Interviewer: The target is a type II toxin-antitoxin system mRNA interferase toxin of the RelE/StbE family, from Candidatus Gottesmanbacteria bacterium.

Target sequence: MIIHEASNYSRKFEKLVKHDPDLGKKVDRKLQLFLVNRNYPSLRLHKIEVAGETVWSISIDLKIRMLFSHVEDGILLFDIGSHDEVYWFGDFWQYLKSLKL

Starting binder: GLGDDETLEIALRPDEDGELVLEFRILDKNGNVIRVEPIKLKDLRVPAKPKKKGSKPYPPDYEAVAEKLKEKLAEAGISFEAVLDVVAQ

Folding the sequences together gives this model.
């Protein structure tokens, strides 16, 4: 099980850690929990509901979400940030659904 | 729109840099993907107007985001109505 990091993730992580020096420890702890049991409640693992490929989210803390997808040999971490910054498109997708009513 | 035997699929996935991309895939009658039109999510984001001087920005104006999506779909020859039909499924 390999954990890959996309450049977008790494860039956003570096910006966030300037204001939260413990972020690295938080991410490491959540990744360790995920590797042991992806269903641990504190992870709040869930799928972002958009058609097609599966995009997953876990909670790093009360404010910060991390996005990942599955790849052949593990997972790819590709985004990290506040709920609004990483999840706005899910709300937009629900808005689009409402236009057909 | 689509031809009589063509279908539209929509997928959300990260590109190699981790930027989220909407892929609009046109399939033939045999299920083969014959065309893919990618749109990066960051290119759809329209900043919300601040409501008061000094206030924090709010979430995107979804009506404006939808109009941007409609424009990009039109440039790619994809009907916005066809997209709404897929989204509603």
């Amino acid at each position: 099980m390999i954990i890959h990091e996309a450049s977008n993730y790494s860039r956003k992580f570096e910006k966030l850690v300037k204001h939260d020096p413990d972020l690295g420890k938080k991410v490491d702890r959540k990744l360790q929990l995920f590797l042991v049991n992806r269903n641990y409640p504190s992870l709040r693992l869930h799928k972002i509901e958009v058609a097609g490929e599966t995009v997953w989210s876990i909670s790093i803390d009360l404010k910060i979400r991390m996005l990942f997808s599955h790849v052949e040999d593990g997972i790819l971490l590709f985004d990290i940030g506040s709920h609004d910054e990483v999840y706005w498109f899910g709300d937009f997708w629900q808005y689009l659904k409402s236009l057909k009513l | 729109g689509l031809g009589d035997d063509e279908t539209l699929e929509i997928a959300l996935r990260p590109d190699e840099d981790g930027e989220l991309v909407l892929e609009f895939r046109i399939l033939d009658k045999n299920g083969n993907v014959i065309r893919v039109e990618p749109i990066k999510l960051k290119d759809l984001r329209v900043p919300a107007k601040p409501k008061k001087k000094g206030s924090k920005p709010y979430p995107p104006d979804y009506e404006a985001v939808a109009e941007k999506l409609k424009e990009k779909l039109a440039e790619a020859g994809i009907s916005f109505e066809a997209v709404l039909d897929v989204v509603a499924q």

All structures and binding effects discussed here are predicted, not measured.

The first round is V87A. The binder's Val87, in helix 2, touches the target's Trp93, Leu96 and Lys97. What happens?

Designer: It scores about level with the parent sequence, which stays. Alanine keeps only the Trp93 contact, so valine's extra reach seems to add little here.

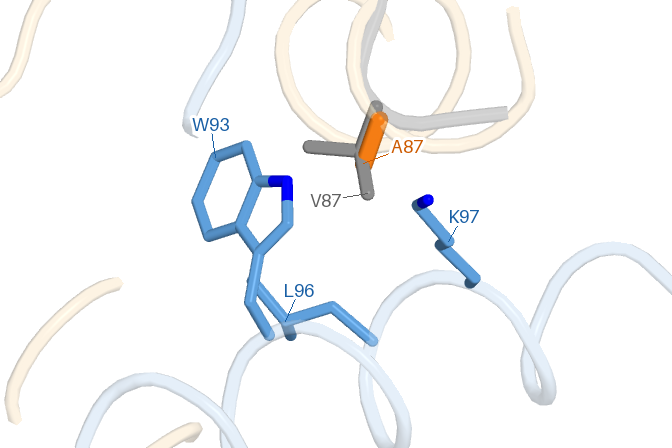
V87A beside target Trp93, Leu96 and Lys97, with the old side chain gray, the new one orange and target residues blue. These views use one predicted model apiece and draw its polar contacts as dashes; the text counts only contacts that most of the models share.

Interviewer: What about R45Y with V87E? The loop arginine lies against target Trp88, and the valine has those same neighbours.

Designer: The pair is predicted to be harmless, but brings no gain and is dropped. Tyrosine still meets Trp88, while glutamate hydrogen-bonds to target Trp93, perhaps offsetting its lost contacts with target Leu96 and Lys97.

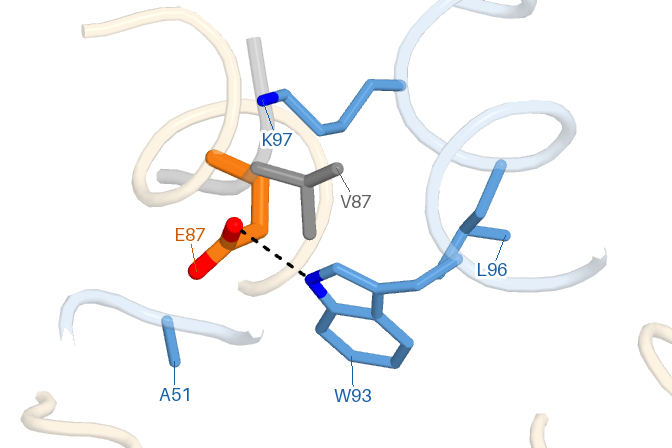
V87E with target Ala51, Trp93, Leu96 and Lys97.

Interviewer: Next come I10R and E19P. Binder Ile10, in strand 1, contacts target Trp93, and binder Glu19, in strand 2, forms a salt bridge with target Arg11.

Designer: This scores far below the parent sequence, and the binder cannot be placed reliably. A charge at a hydrophobic contact could be responsible, as could proline disrupting a strand.

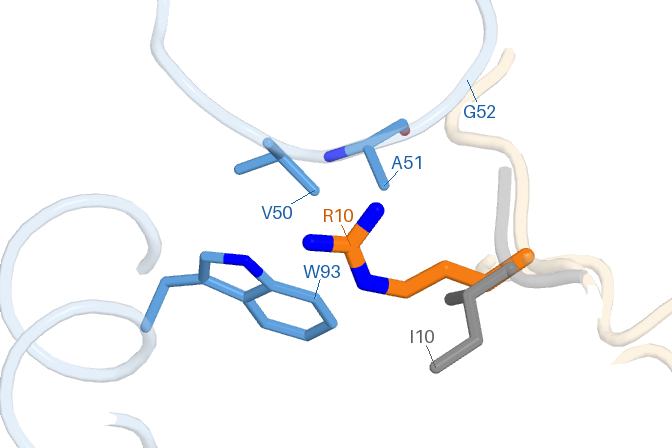
I10R laid onto the earlier design's pose, with target Val50, Ala51, Gly52 and Trp93.

Interviewer: And R25S with R45K? Binder Arg25, in strand 2, grazes target Glu53, while binder Arg45 rests against target Trp88.

Designer: Together they are predicted to be harmful. Serine makes no lasting contact, and lysine still meets Trp88. Serine may support the strand less well, but the contacts don't settle the cause.

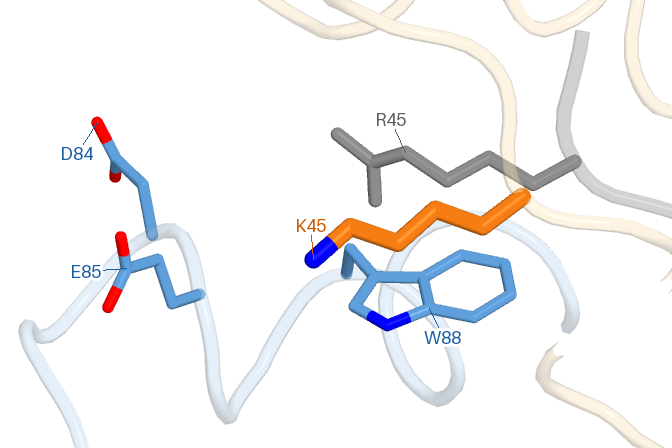
R45K near target Asp84, Glu85 and Trp88.

Interviewer: How do V65N and L84W fare? The valine in helix 1 touches target Phe92, and the leucine in helix 2 touches target Leu96 and Leu99.

Designer: They score below the parent sequence. Asparagine stays against Phe92, while tryptophan meets target Leu99, Lys100 and Leu101. Binder Phe80 also loses target Leu96. A polar group may suit the aromatic ring poorly, or the bulky tryptophan may disturb the fit of the helices.

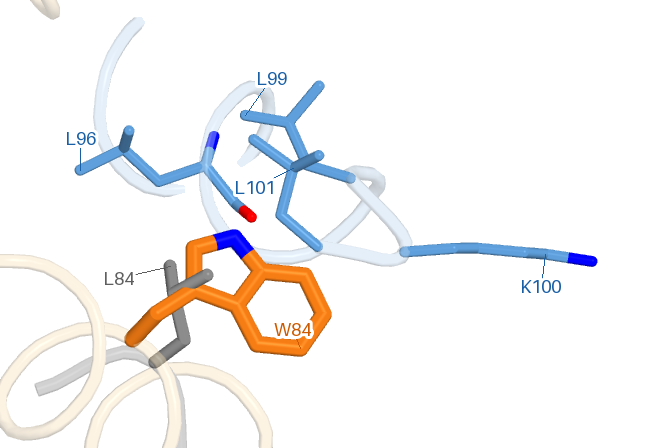
L84W among target Leu96, Leu99, Lys100 and Leu101.

Interviewer: D85E changes a helix 2 aspartate that forms a salt bridge with target Lys100. Does the length matter?

Designer: It scores about the same, and the parent sequence stays. Glutamate only brushes Lys100, suggesting that this bridge is dispensable, perhaps because binder Glu81 pairs with the same lysine.

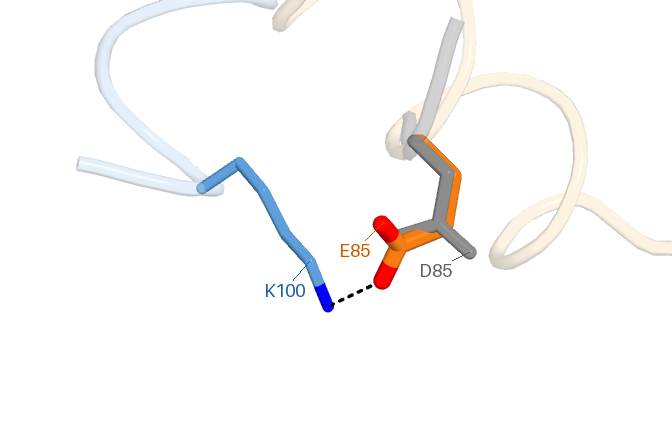
D85E beside target Lys100.

Interviewer: Now I10V with L41K. The isoleucine contacts target Trp93, and the leucine, in a loop, contacts target Phe89.

Designer: The pair scores above the parent sequence, and both edits are carried forward. Valine keeps Trp93, and lysine lies along target Trp88 and Phe89. Binder Leu20 gains Phe89, and binder Leu44 takes over from Arg45 against Trp88. Lysine's long hydrocarbon stem may cover the rings while its charge stays exposed, though neither edit can be credited alone.

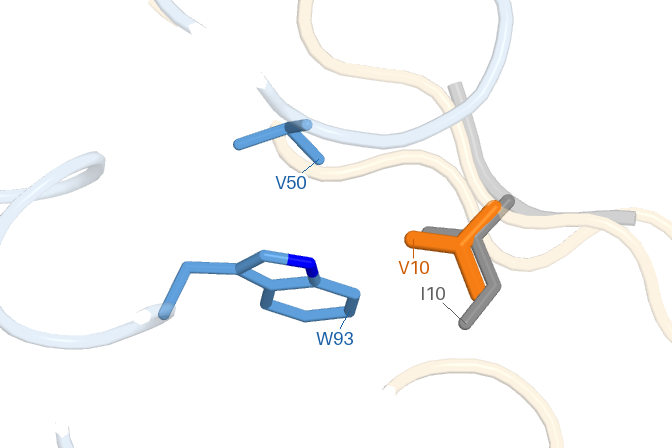
I10V with target Val50 and Trp93.

Interviewer: V87A returns on this new parent sequence, where the valine again touches target Trp93, Leu96 and Lys97. What happens now?

Designer: This time it is predicted to be helpful, and it is kept. Alanine retains those neighbours, and binder Val83 gains Trp93 as binder Leu22 loses it. The smaller side chain may let helix 2 settle closer in this background, so an edit's value can depend on the rest of the sequence.

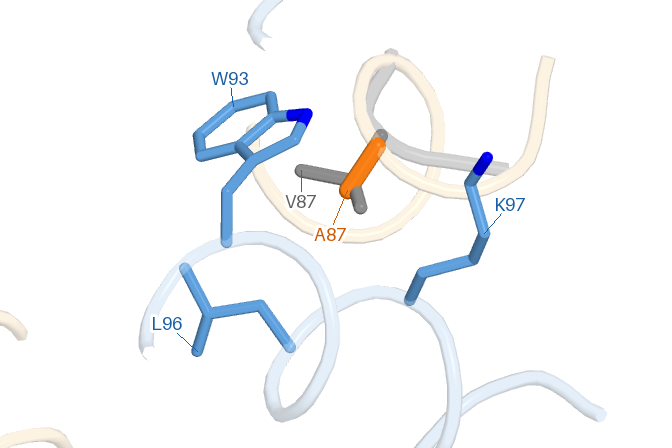
V87A with target Trp93, Leu96 and Lys97.

Interviewer: What of D17F and L22G? Binder Asp17, in a loop, hydrogen-bonds through its backbone to target Ser7 and Asn8. Binder Leu22, in strand 2, touches target Phe89.

Designer: They are predicted to be very harmful, with no dependable binding arrangement. Glycine removes a hydrophobic side chain and may loosen the strand, while phenylalanine could reshape the loop. Either might explain it.

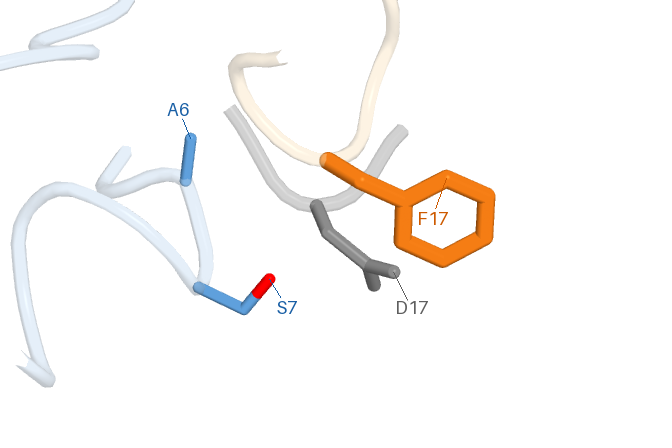
D17F near target Ala6 and Ser7.

Interviewer: L44N comes alone, replacing the loop leucine that now lies against target Trp88.

Designer: It scores far below the parent sequence. Asparagine has no persistent contact with the target. Since it is close to leucine in size but polar, hydrophobic character probably matters here, for covering Trp88 or for holding the loop in shape.

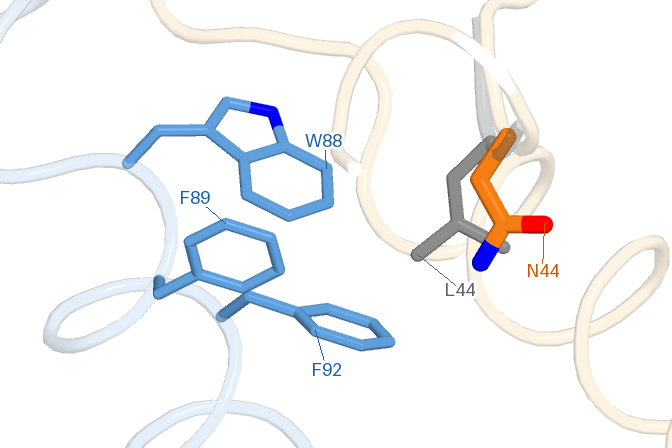
L44N with target Trp88, Phe89 and Phe92.

Interviewer: And V86E? That helix 2 valine sits at the fringe of target Ala51 and Trp93.

Designer: The edit is predicted to be harmful. Glutamate finds no steady partner. Some contacts appear elsewhere, but binder Glu19 loses its bridge to target Arg11, and binder Leu44 loses target Trp88. A charge beside this nonpolar patch may shift how the binder sits.

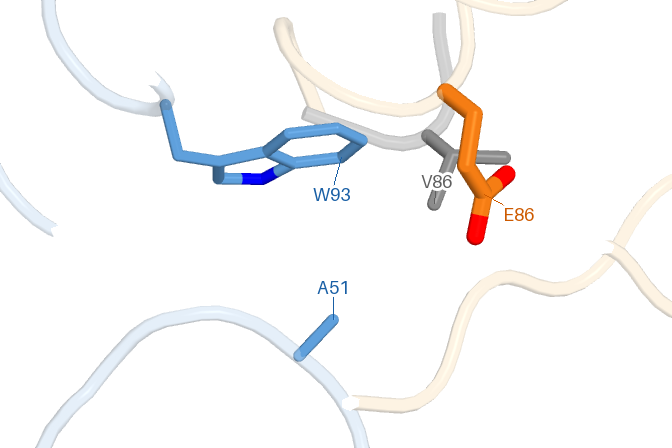
V86E near target Ala51 and Trp93.

Interviewer: This round pairs L20M with L84I. Binder Leu20, in strand 2, touches target Phe78 and Phe89, and binder Leu84 touches target Leu96, Leu99 and Lys100.

Designer: The result scores below the parent sequence. Methionine adds target Leu67, but isoleucine loses Leu99, and binder Glu81 loses its bridge to Lys100. Methionine's flexibility may carry a cost, or isoleucine, branched near the backbone, may suit the helix less well.

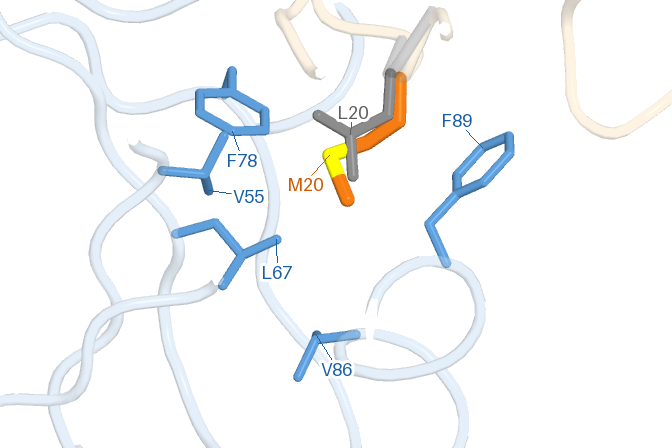
L20M among target Val55, Leu67, Phe78, Val86 and Phe89.

Interviewer: Y62V and L69Y are both in helix 1. The tyrosine meets target Asp91, Phe92 and Tyr95, and the leucine also meets Phe92. How do they do?

Designer: They score far below the parent sequence, and the modelled complex is too uncertain to read contacts from. Valine may leave a gap, or the new tyrosine may crowd Phe92.

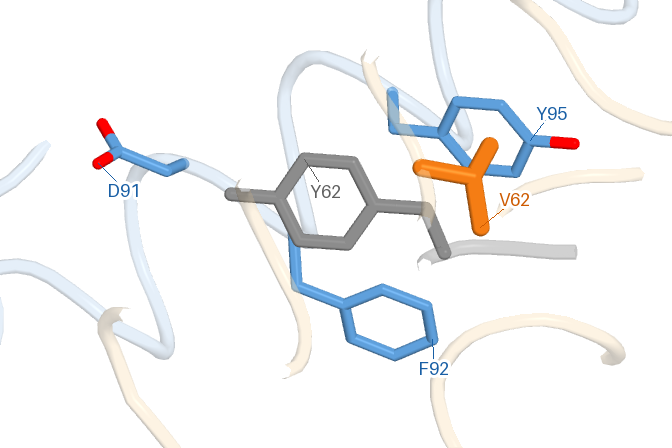
Y62V laid onto the earlier design's pose, with target Asp91, Phe92 and Tyr95.

Interviewer: What about P14I and P59K? Binder Pro14, in strand 1, touches target Phe78, while binder Pro59, in a loop, has no regular target contact.

Designer: These are predicted to be helpful, and both join the parent sequence. Isoleucine keeps Phe78, and the new lysine makes no lasting contact. Binder Lys41 and Arg45 gain salt bridges to target Asp79 and Glu85 respectively, and binder Leu22 regains target Trp93. Some contacts go, including binder Leu44 against target Trp88. Replacing the prolines may let the backbone adjust, but their separate effects are unknown.

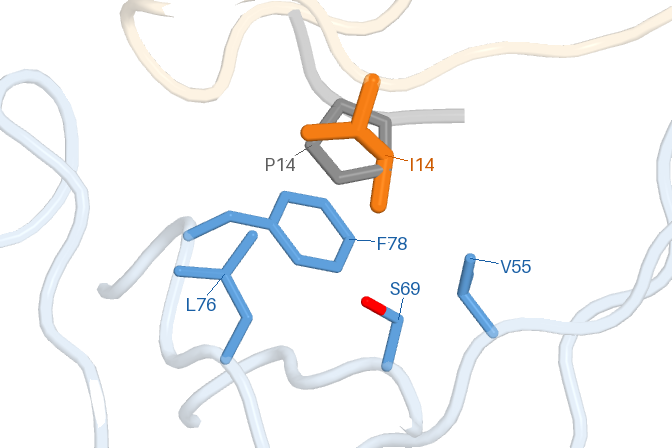
P14I with target Val55, Ser69, Leu76 and Phe78.

Interviewer: L69R changes the helix 1 leucine against target Phe92. What follows?

Designer: A large predicted harm. Arginine only skims Phe92. Binder Leu12 gains backbone hydrogen bonds to target Ala51 and Glu53, but binder Leu22 loses target Phe89 and Trp93. A charge in this hydrophobic cluster probably disturbs the wider fit.

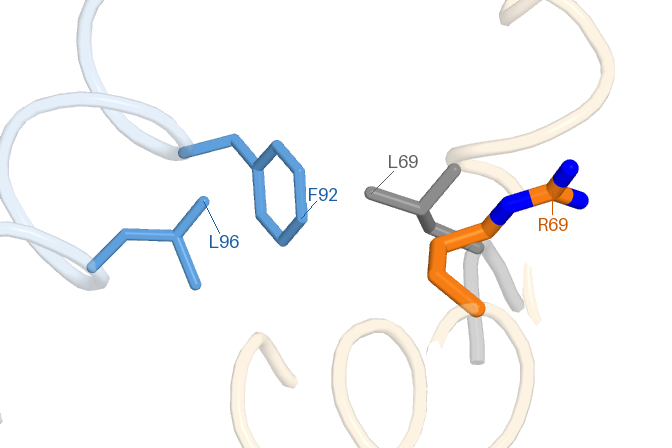
L69R beside target Phe92 and Leu96.

Interviewer: And L20F with L69A? The first leucine touches target Phe78 and Phe89, the second target Phe92.

Designer: The combination scores far below the parent sequence. Phenylalanine keeps its position's contacts and adds target Val55 and Leu67, while alanine hardly reaches Phe92. Losing binder Leu69 is a plausible cause, since every variant replacing it falls sharply, though L20F may contribute.

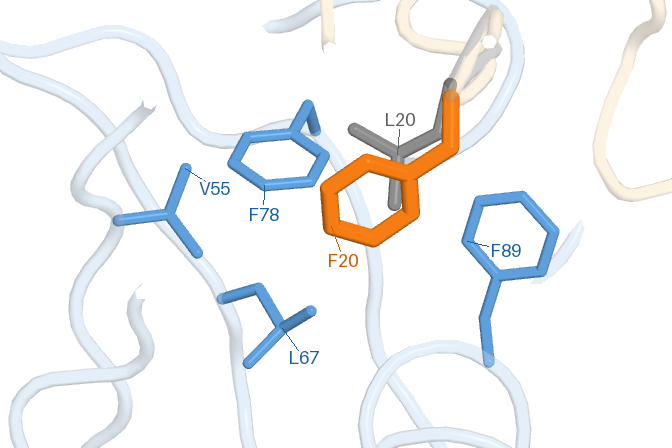
L20F among target Val55, Leu67, Phe78 and Phe89.

Interviewer: Which design comes out best overall?

Designer: The one carrying I10V, P14I, L41K, P59K and V87A. It scores far above the start, and its interface is predicted with confidence.

Final sequence: GLGDDETLEVALRIDEDGELVLEFRILDKNGNVIRVEPIKKKDLRVPAKPKKKGSKPYKPDYEAVAEKLKEKLAEAGISFEAVLDVAAQ

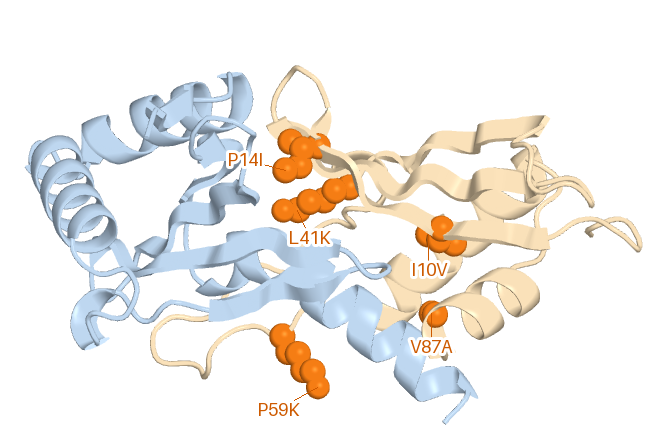
The whole final complex, with the target pale blue, the binder pale orange and side chains that differ from the start as orange spheres.

Interviewer: So what does this target want from a binder?

Designer: The predictions favor hydrophobic cover for its aromatic residues. On the binder's strands, Val10, Ile14, Leu20 and Leu22 supply aliphatic side chains for target Phe78, Phe89 and Trp93. In helix 1, the aromatic Tyr62 and the aliphatic Val65 and Leu69 surround target Phe92. In helix 2, Phe80 and Leu84 meet target Leu96, and a small Ala87 suits target Trp93 once I10V and L41K are present.

In the binder's loops, the favored design has long, positive side chains at 41 and 45, which lie against target Trp88 and reach nearby acids. It keeps the backbone hydrogen bonds of Asp17, and also Leu44, which may support the loop even without a steady target contact.

The predictions argue against a polar residue at binder position 44, a charge at 69 or 86 and, less certainly because those edits come in pairs, proline or glycine in strand 2 and replacements for Leu20 or Leu84. Extra contacts alone are a poor guide, since several variants gain them and still score below the parent sequence.